# Tuning a nanobody against an M10 metallopeptidase domain

## The starting design

The starting design is a 123-residue nanobody (VHH) that sits against loops and helices of a peptidase M10 metallopeptidase domain-containing protein from a Thermoleophilia bacterium.

Target sequence: MQVRRHHRATALVVARSTGTQRVSASQLTTARVAVSKLPAADRALLARHGLRVELVPATALEDGMLGATSIVRDADGRWAPTTIRVASRIHGRGVESLAEVVQHEVGHAISVLRSQDRSEDAAGAYARTH

Starting nanobody: QVQLVESGGGLVQAGGSLRLSCAASGRTISSYPVAWFRQAPGKEREFVAAVGRYGSTNYADSVKGRFTISRDNAKNTVFLQMNSLKPEDTAVYYCAATQKYGRPDRARSLDYWGQGTQVTVSS

Predicted starting complex, target first:
């Protein structure tokens, strides 16, 4: 029998400011609200694997990207998520909200952890239902 | 995967209008942000307009007030209404889509592309 732990959204989201590129309290709050809407089991799964949503300046992501979930092969040959990064500000020509990006990137991590499914379809389906 | 086919291009006089369609197949377009880009001969491909999954829109400054992007998920189609056309709007117009979250004004953030439709605006 497994004992489930609840993990609060405030502990699952971190700001990664760099130099003059700061993550605001408002941006951090928005991401934490998005994480708080996830099922408790999913929040616990992230915490169990040491995963946090990292709000980063857009320059920390590949040009043109608003989010990135890093996935590697672990020592057992399985896919494992290692980072979940989301641009702290959706600027300019954006048509998606910060909350939507957070839920999509978390969807990648959850889909890999539960099903070894790295597809965009799985992440998109996750985001639509949460 | 999703396939995109543009239609509605043609020759039109300056000041005229055209409506481009981007028909999707293979997947419902409802889960995809869609963008229009255009490329004139000898120029870099440039962003025109984008529509998000829930209907939010964004436009290049050069087309604001003249072009309108919309989506009709029931028809699995995205439209670009182009009014007050100018010779400078002459280009091949491409629709593009992705399930990823990226900036739609960056071509590299879009995974699926149509083959394009020619728009020619005569003076």

Numbering runs sequentially along each chain, without an antibody scheme, and residues belong to the binder unless identified as the target's. All structures and binding changes are computed predictions, not measurements.

CDR3 lies along the target's Asp63–Leu66 loop and reaches the helical residues beside it. CDR2 and framework Phe47 face the target's Gly92–Glu96 loop, while Arg27 in CDR1 forms a salt bridge with target Asp121. Each design is made from, and compared with, the best so far, called the parent.

## CDR2 and CDR3 against the target's loops

The first design carries V51F, and the predicted result is weaker binding. Val51 in CDR2 only grazes target Val95, and with phenylalanine there the complex has no reliable pose. So slight a contact explains little, though the larger ring may disturb the nanobody's own packing.

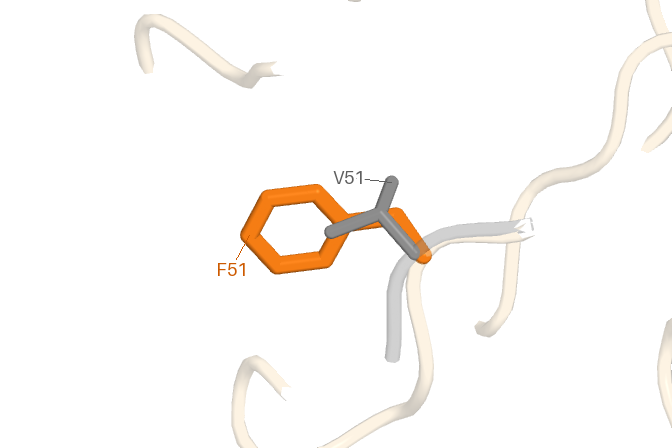
V51F overlaid on the parent's pose, with the old side chain gray, the new one orange and no target residue (blue in the close-ups) near enough to be drawn. Each close-up shows one of several predicted models, with close polar atoms joined by dashes; the text follows the consensus of the predictions, so the two can differ.

If R108S+S109N+L110F is introduced into CDR3, binding is expected to weaken. In the parent, Arg108 forms a salt bridge with target Asp63, Ser109 rests against target Gly64, and Leu110 makes no lasting contact. The variant's placement is uncertain, and the loss cannot be assigned to any one mutation.

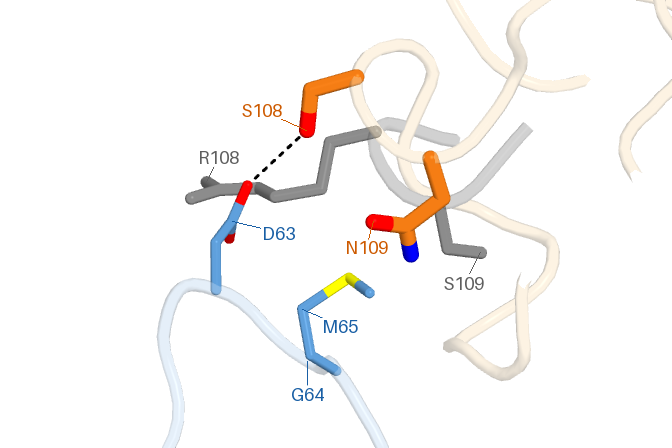
R108S and S109N beside target Asp63, Gly64 and Met65.

With Q99Y+Y101I+R103F, the binder is predicted to grip less well. Gln99 hydrogen-bonds to target Asp121. Tyr101 lies against target Glu96, Glu100, Val101 and His104, and the backbones of Tyr101 and Arg103 hydrogen-bond to target Leu66 and Gly64, respectively. No dependable pose emerges for the variant. Losing the broad tyrosine ring is a plausible cause, but this design does not isolate it.

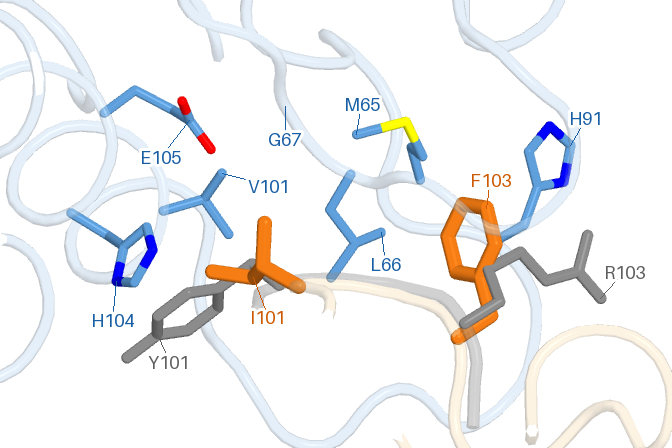
Y101I and R103F among target residues including Leu66, His91, Val101 and His104.

Introducing A50Q lowers the predicted affinity. Ala50 in CDR2 just reaches target Val95, and the glutamine variant cannot be placed with confidence. A long polar side chain may be a poor fit for a tight space beside a hydrophobic valine.

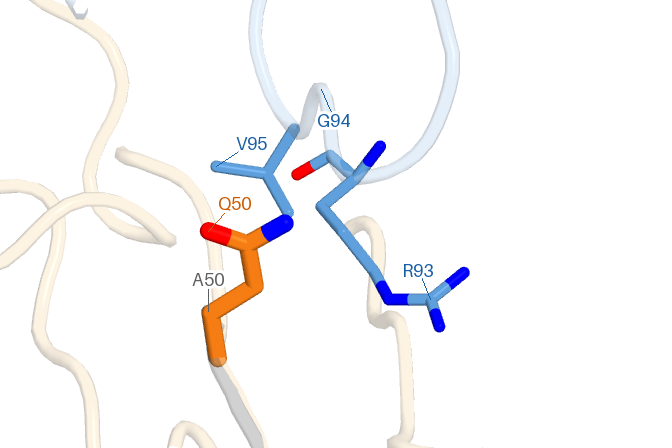
A50Q overlaid on the parent's pose, near target Arg93, Gly94 and Val95.

The computed affinity with R108M trails that of the parent. Methionine keeps much of arginine's length but cannot form its salt bridge to target Asp63, and the pose becomes uncertain. This suggests that the charge helps in this parent, or that methionine suits the spot poorly.

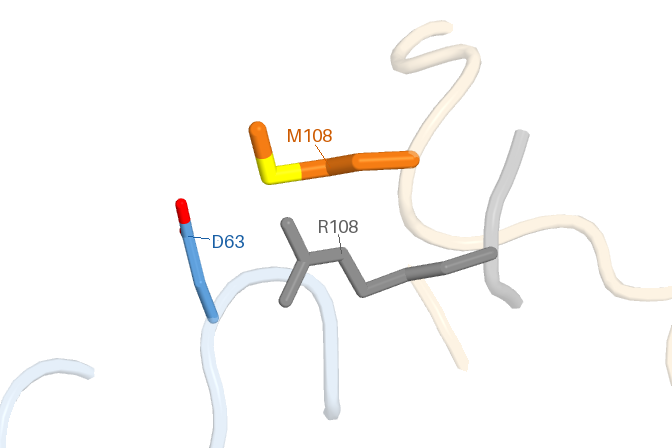
R108M beside target Asp63.

The next design changes CDR3 by D105R, and the prediction is impaired binding. Asp105 lies against target Arg93, so the mutation puts a positive charge beside another. Repulsion is a reasonable inference, although there is no trustworthy pose to confirm it.

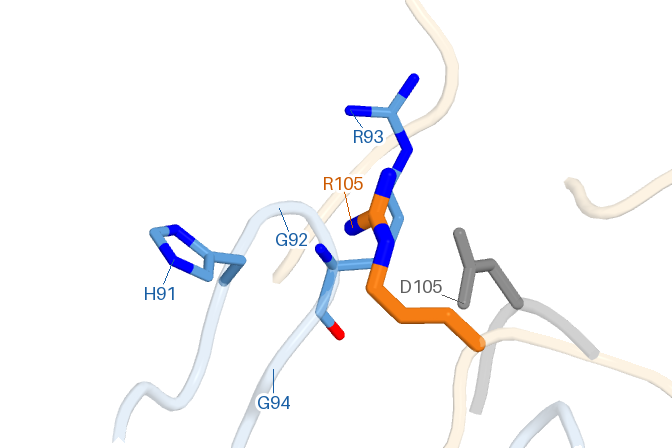
D105R overlaid on the parent's pose, beside target His91, Gly92, Arg93 and Gly94.

If K100Y is introduced, modelled binding weakens. Lys100 in CDR3 rests against target Met65 and Glu120, where a flexible chain with a positive tip suits a greasy neighbour and an acidic one. Tyrosine is stiffer and uncharged, which may be why the variant finds no clear pose. None of the mutations so far is kept, and the starting design remains the parent.

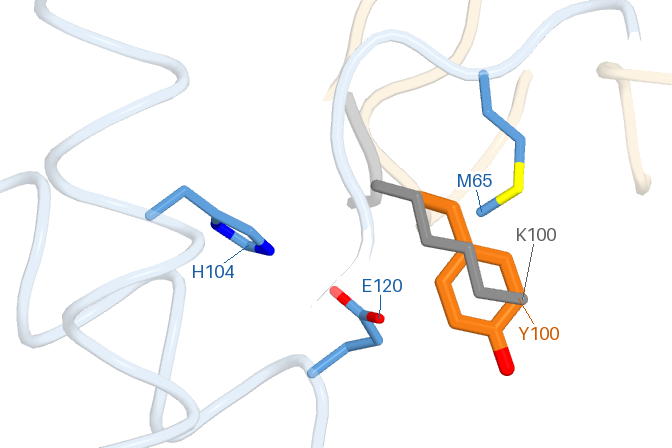
K100Y with target Met65, His104 and Glu120.

## CDR1 and CDR3 near the target's helices

With S31D, the binder is predicted to grip the target better. Ser31 in CDR1 only brushes target Arg128, whereas aspartate forms a salt bridge with it. The gain probably comes from giving this helical arginine an oppositely charged partner. This design becomes the parent.

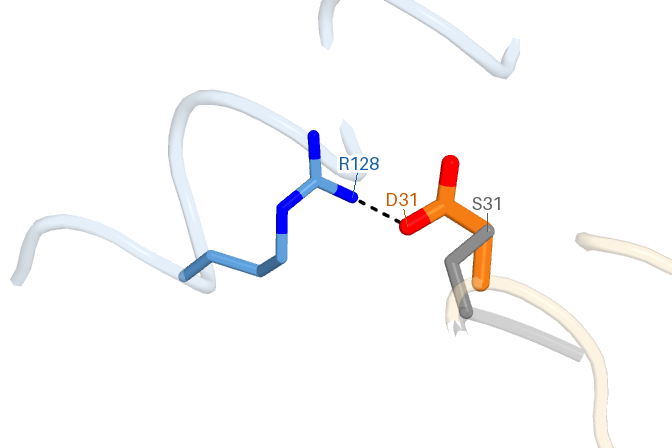
S31D beside target Arg128.

Introducing K100D sharply reduces the predicted affinity, and the mutation is dropped. Lysine's contacts with target Met65 and Glu120 give way to an unresolved pose. Aspartate is short and brings negative charge toward the target's glutamate. Together with K100Y, this suggests that position 100 prefers a long, positive side chain.

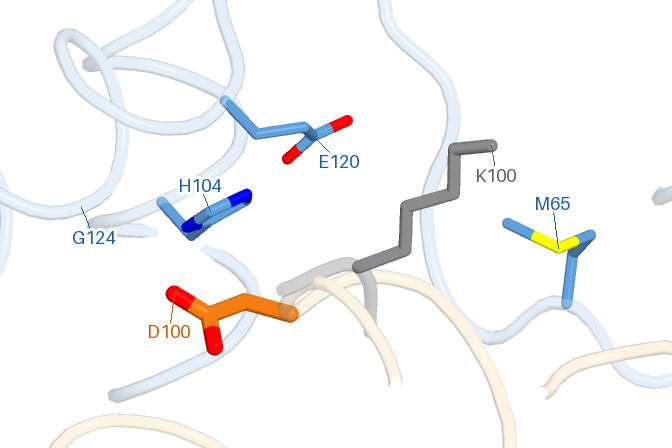
K100D overlaid on the parent's pose, near target Met65, His104, Glu120 and Gly124.

The predicted affinity with G102N roughly equals the parent's. Gly102 in CDR3 skims target Gly64, Met65 and Leu66, and asparagine settles against that Gly64. Elsewhere, Pro33 loses contact with target Glu96, and Phe47 and Pro104 lose contact with target Arg93. The local gain and distant losses may cancel, and the parent stays.

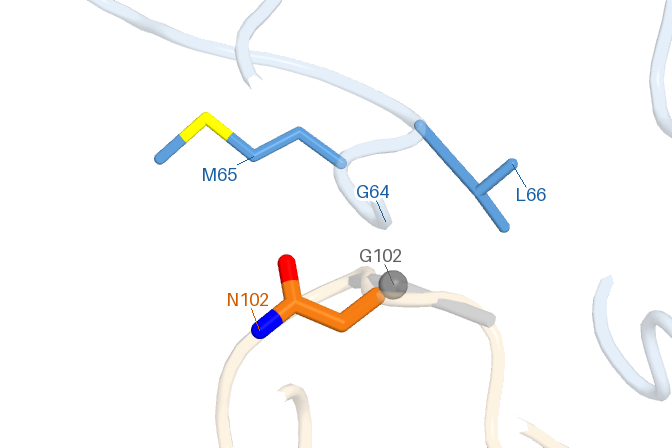
G102N along target Gly64, Met65 and Leu66.

The binder is next changed by P33T+K100R+S109N, and the prediction is enhanced binding. Pro33 in CDR1 simply rests on target Glu96, whereas threonine hydrogen-bonds to it. Arg100 keeps the positive charge and the contact with target Glu120, though not the one with target Met65 in this model. Asn109 preserves a hydrogen bond that Ser109 makes in this parent to the backbone of target Gly64. Tyr101 also gains a hydrogen bond to target Glu100. No mutation can be credited alone, and all three pass into the new parent.

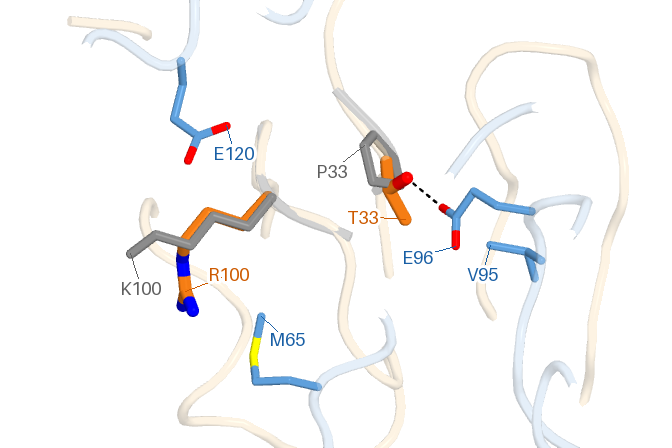
P33T and K100R with target Met65, Val95, Glu96 and Glu120.

## Around target Arg93 and Val95

If Y59H+R103F+R108S is introduced, binding is expected to stay about the same. Position 59 in CDR2 loses its backbone hydrogen bond to target Arg93. Phe103 keeps the backbone bond and packing with target Gly64, and exchanges arginine's contact with target His91 for contacts with target Leu66, Arg93 and Gly94. Arg108 is only loosely near target Asp63 in this parent, so serine gives up little.

Elsewhere, Phe47 leaves target Arg93, and Arg106 replaces Lys64 as a like charge near it, while Tyr101 loses its hydrogen bond to target Glu100. The design is not kept, but it shows that R103F and R108S, each part of an earlier losing set, can be tolerated in this combination.

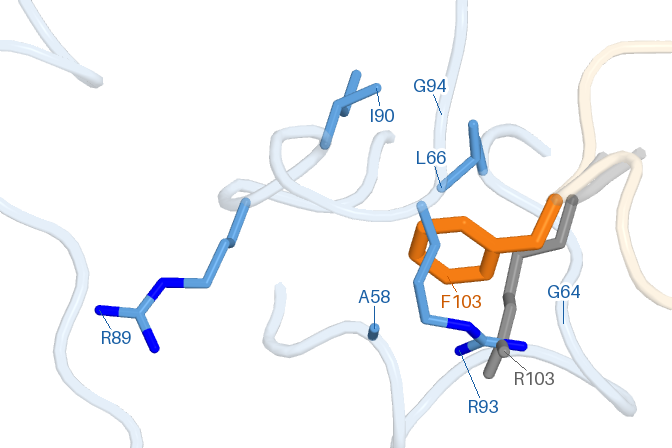
R103F among target residues including Gly64, Leu66, Arg93 and Gly94.

With D31E+G52N+Y59E, the predicted grip is far worse, and the parent stays. The mutations lengthen the acid paired with target Arg128, add a side chain where Gly52 in CDR2 passes close to target Val95 and Glu96, and replace the tyrosine whose backbone bonds to target Arg93. Crowding at position 52 is one possibility, but with three changes and no reliable pose the cause remains open.

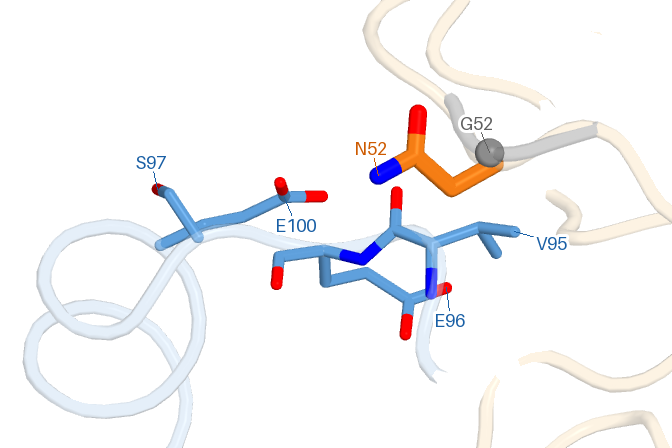
G52N overlaid on the parent's pose, near target Val95, Glu96, Ser97 and Glu100.

Introducing N58G greatly increases the predicted affinity. Asn58 in CDR2 hydrogen-bonds to target Arg93 and the backbone of target Gly92, whereas glycine makes only glancing contact with target Arg93 and Val95. Meanwhile, Ala50 now packs against target Val95, Pro104 shifts from target Arg93 to Gly92, and Lys64 no longer sits near the like charge of target Arg93. Removing the side chain seems to let the surfaces settle together, which may be worth more than the lost hydrogen bonds. This design becomes the parent.

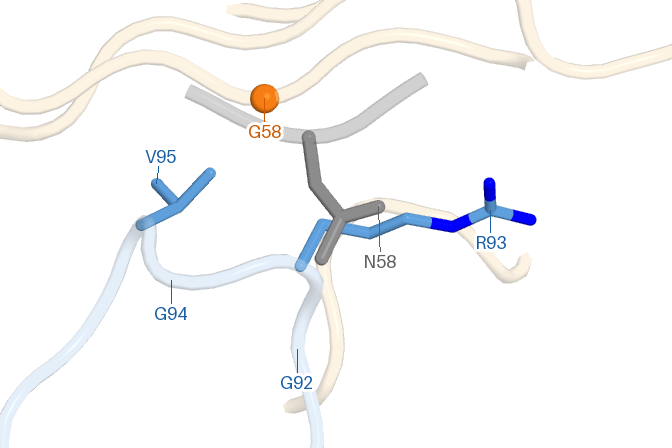
N58G beside target Gly92, Arg93, Gly94 and Val95.

## CDR1 and target Asp121

The computed affinity with R27G is about level with the parent's. Glycine gives up the salt bridge to target Asp121, while Arg108 regains one with target Asp63. Either that compensates or the Arg27 bridge contributes little. The mutation is not carried forward.

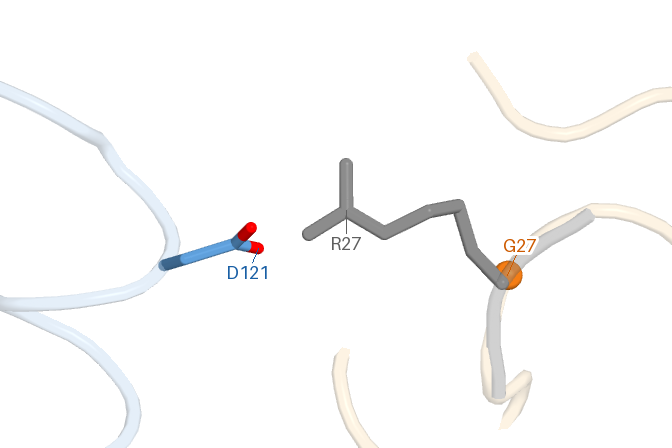
R27G beside target Asp121.

## The resulting design

The best design overall carries S31D+P33T+N58G+K100R+S109N. Its interface is modelled with confidence, and it is predicted to bind far better than the starting nanobody.

Final sequence: QVQLVESGGGLVQAGGSLRLSCAASGRTISDYTVAWFRQAPGKEREFVAAVGRYGSTGYADSVKGRFTISRDNAKNTVFLQMNSLKPEDTAVYYCAATQRYGRPDRARNLDYWGQGTQVTVSS

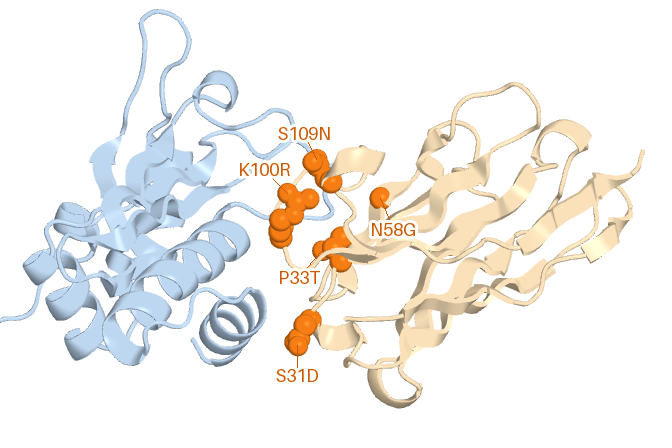
The whole final complex, with the target pale blue, the binder pale orange and the side chains that differ from the start as orange spheres.

## What this target wants

The predictions favor a CDR3 that follows the target's Asp63–Leu66 loop, held by backbone hydrogen bonds from positions 101 and 103 and by a polar residue at 109. Tyr101 spreads across the neighbouring helix and Gln99 hydrogen-bonds to target Asp121, although neither is tested alone. Position 103 can be arginine or, in one combination, phenylalanine.

They also favor matched charges: aspartate at 31 for target Arg128, aspartate at 105 for target Arg93, and lysine or arginine at 100 beside target Glu120. In the final model, Arg53 and Thr33 engage target Glu96, and Arg106 pairs with target Asp63. The bridge from Arg27 appears dispensable, and the value of Arg108 seems to depend on context.

Against the target's Gly92–Val95 stretch, the predictions favor small CDR2 residues, above all glycine at 58, with alanine kept at 50. The changes to avoid are added bulk at 50 or 51, methionine at 108, a positive charge at 105, and an aromatic or especially an acidic residue at 100.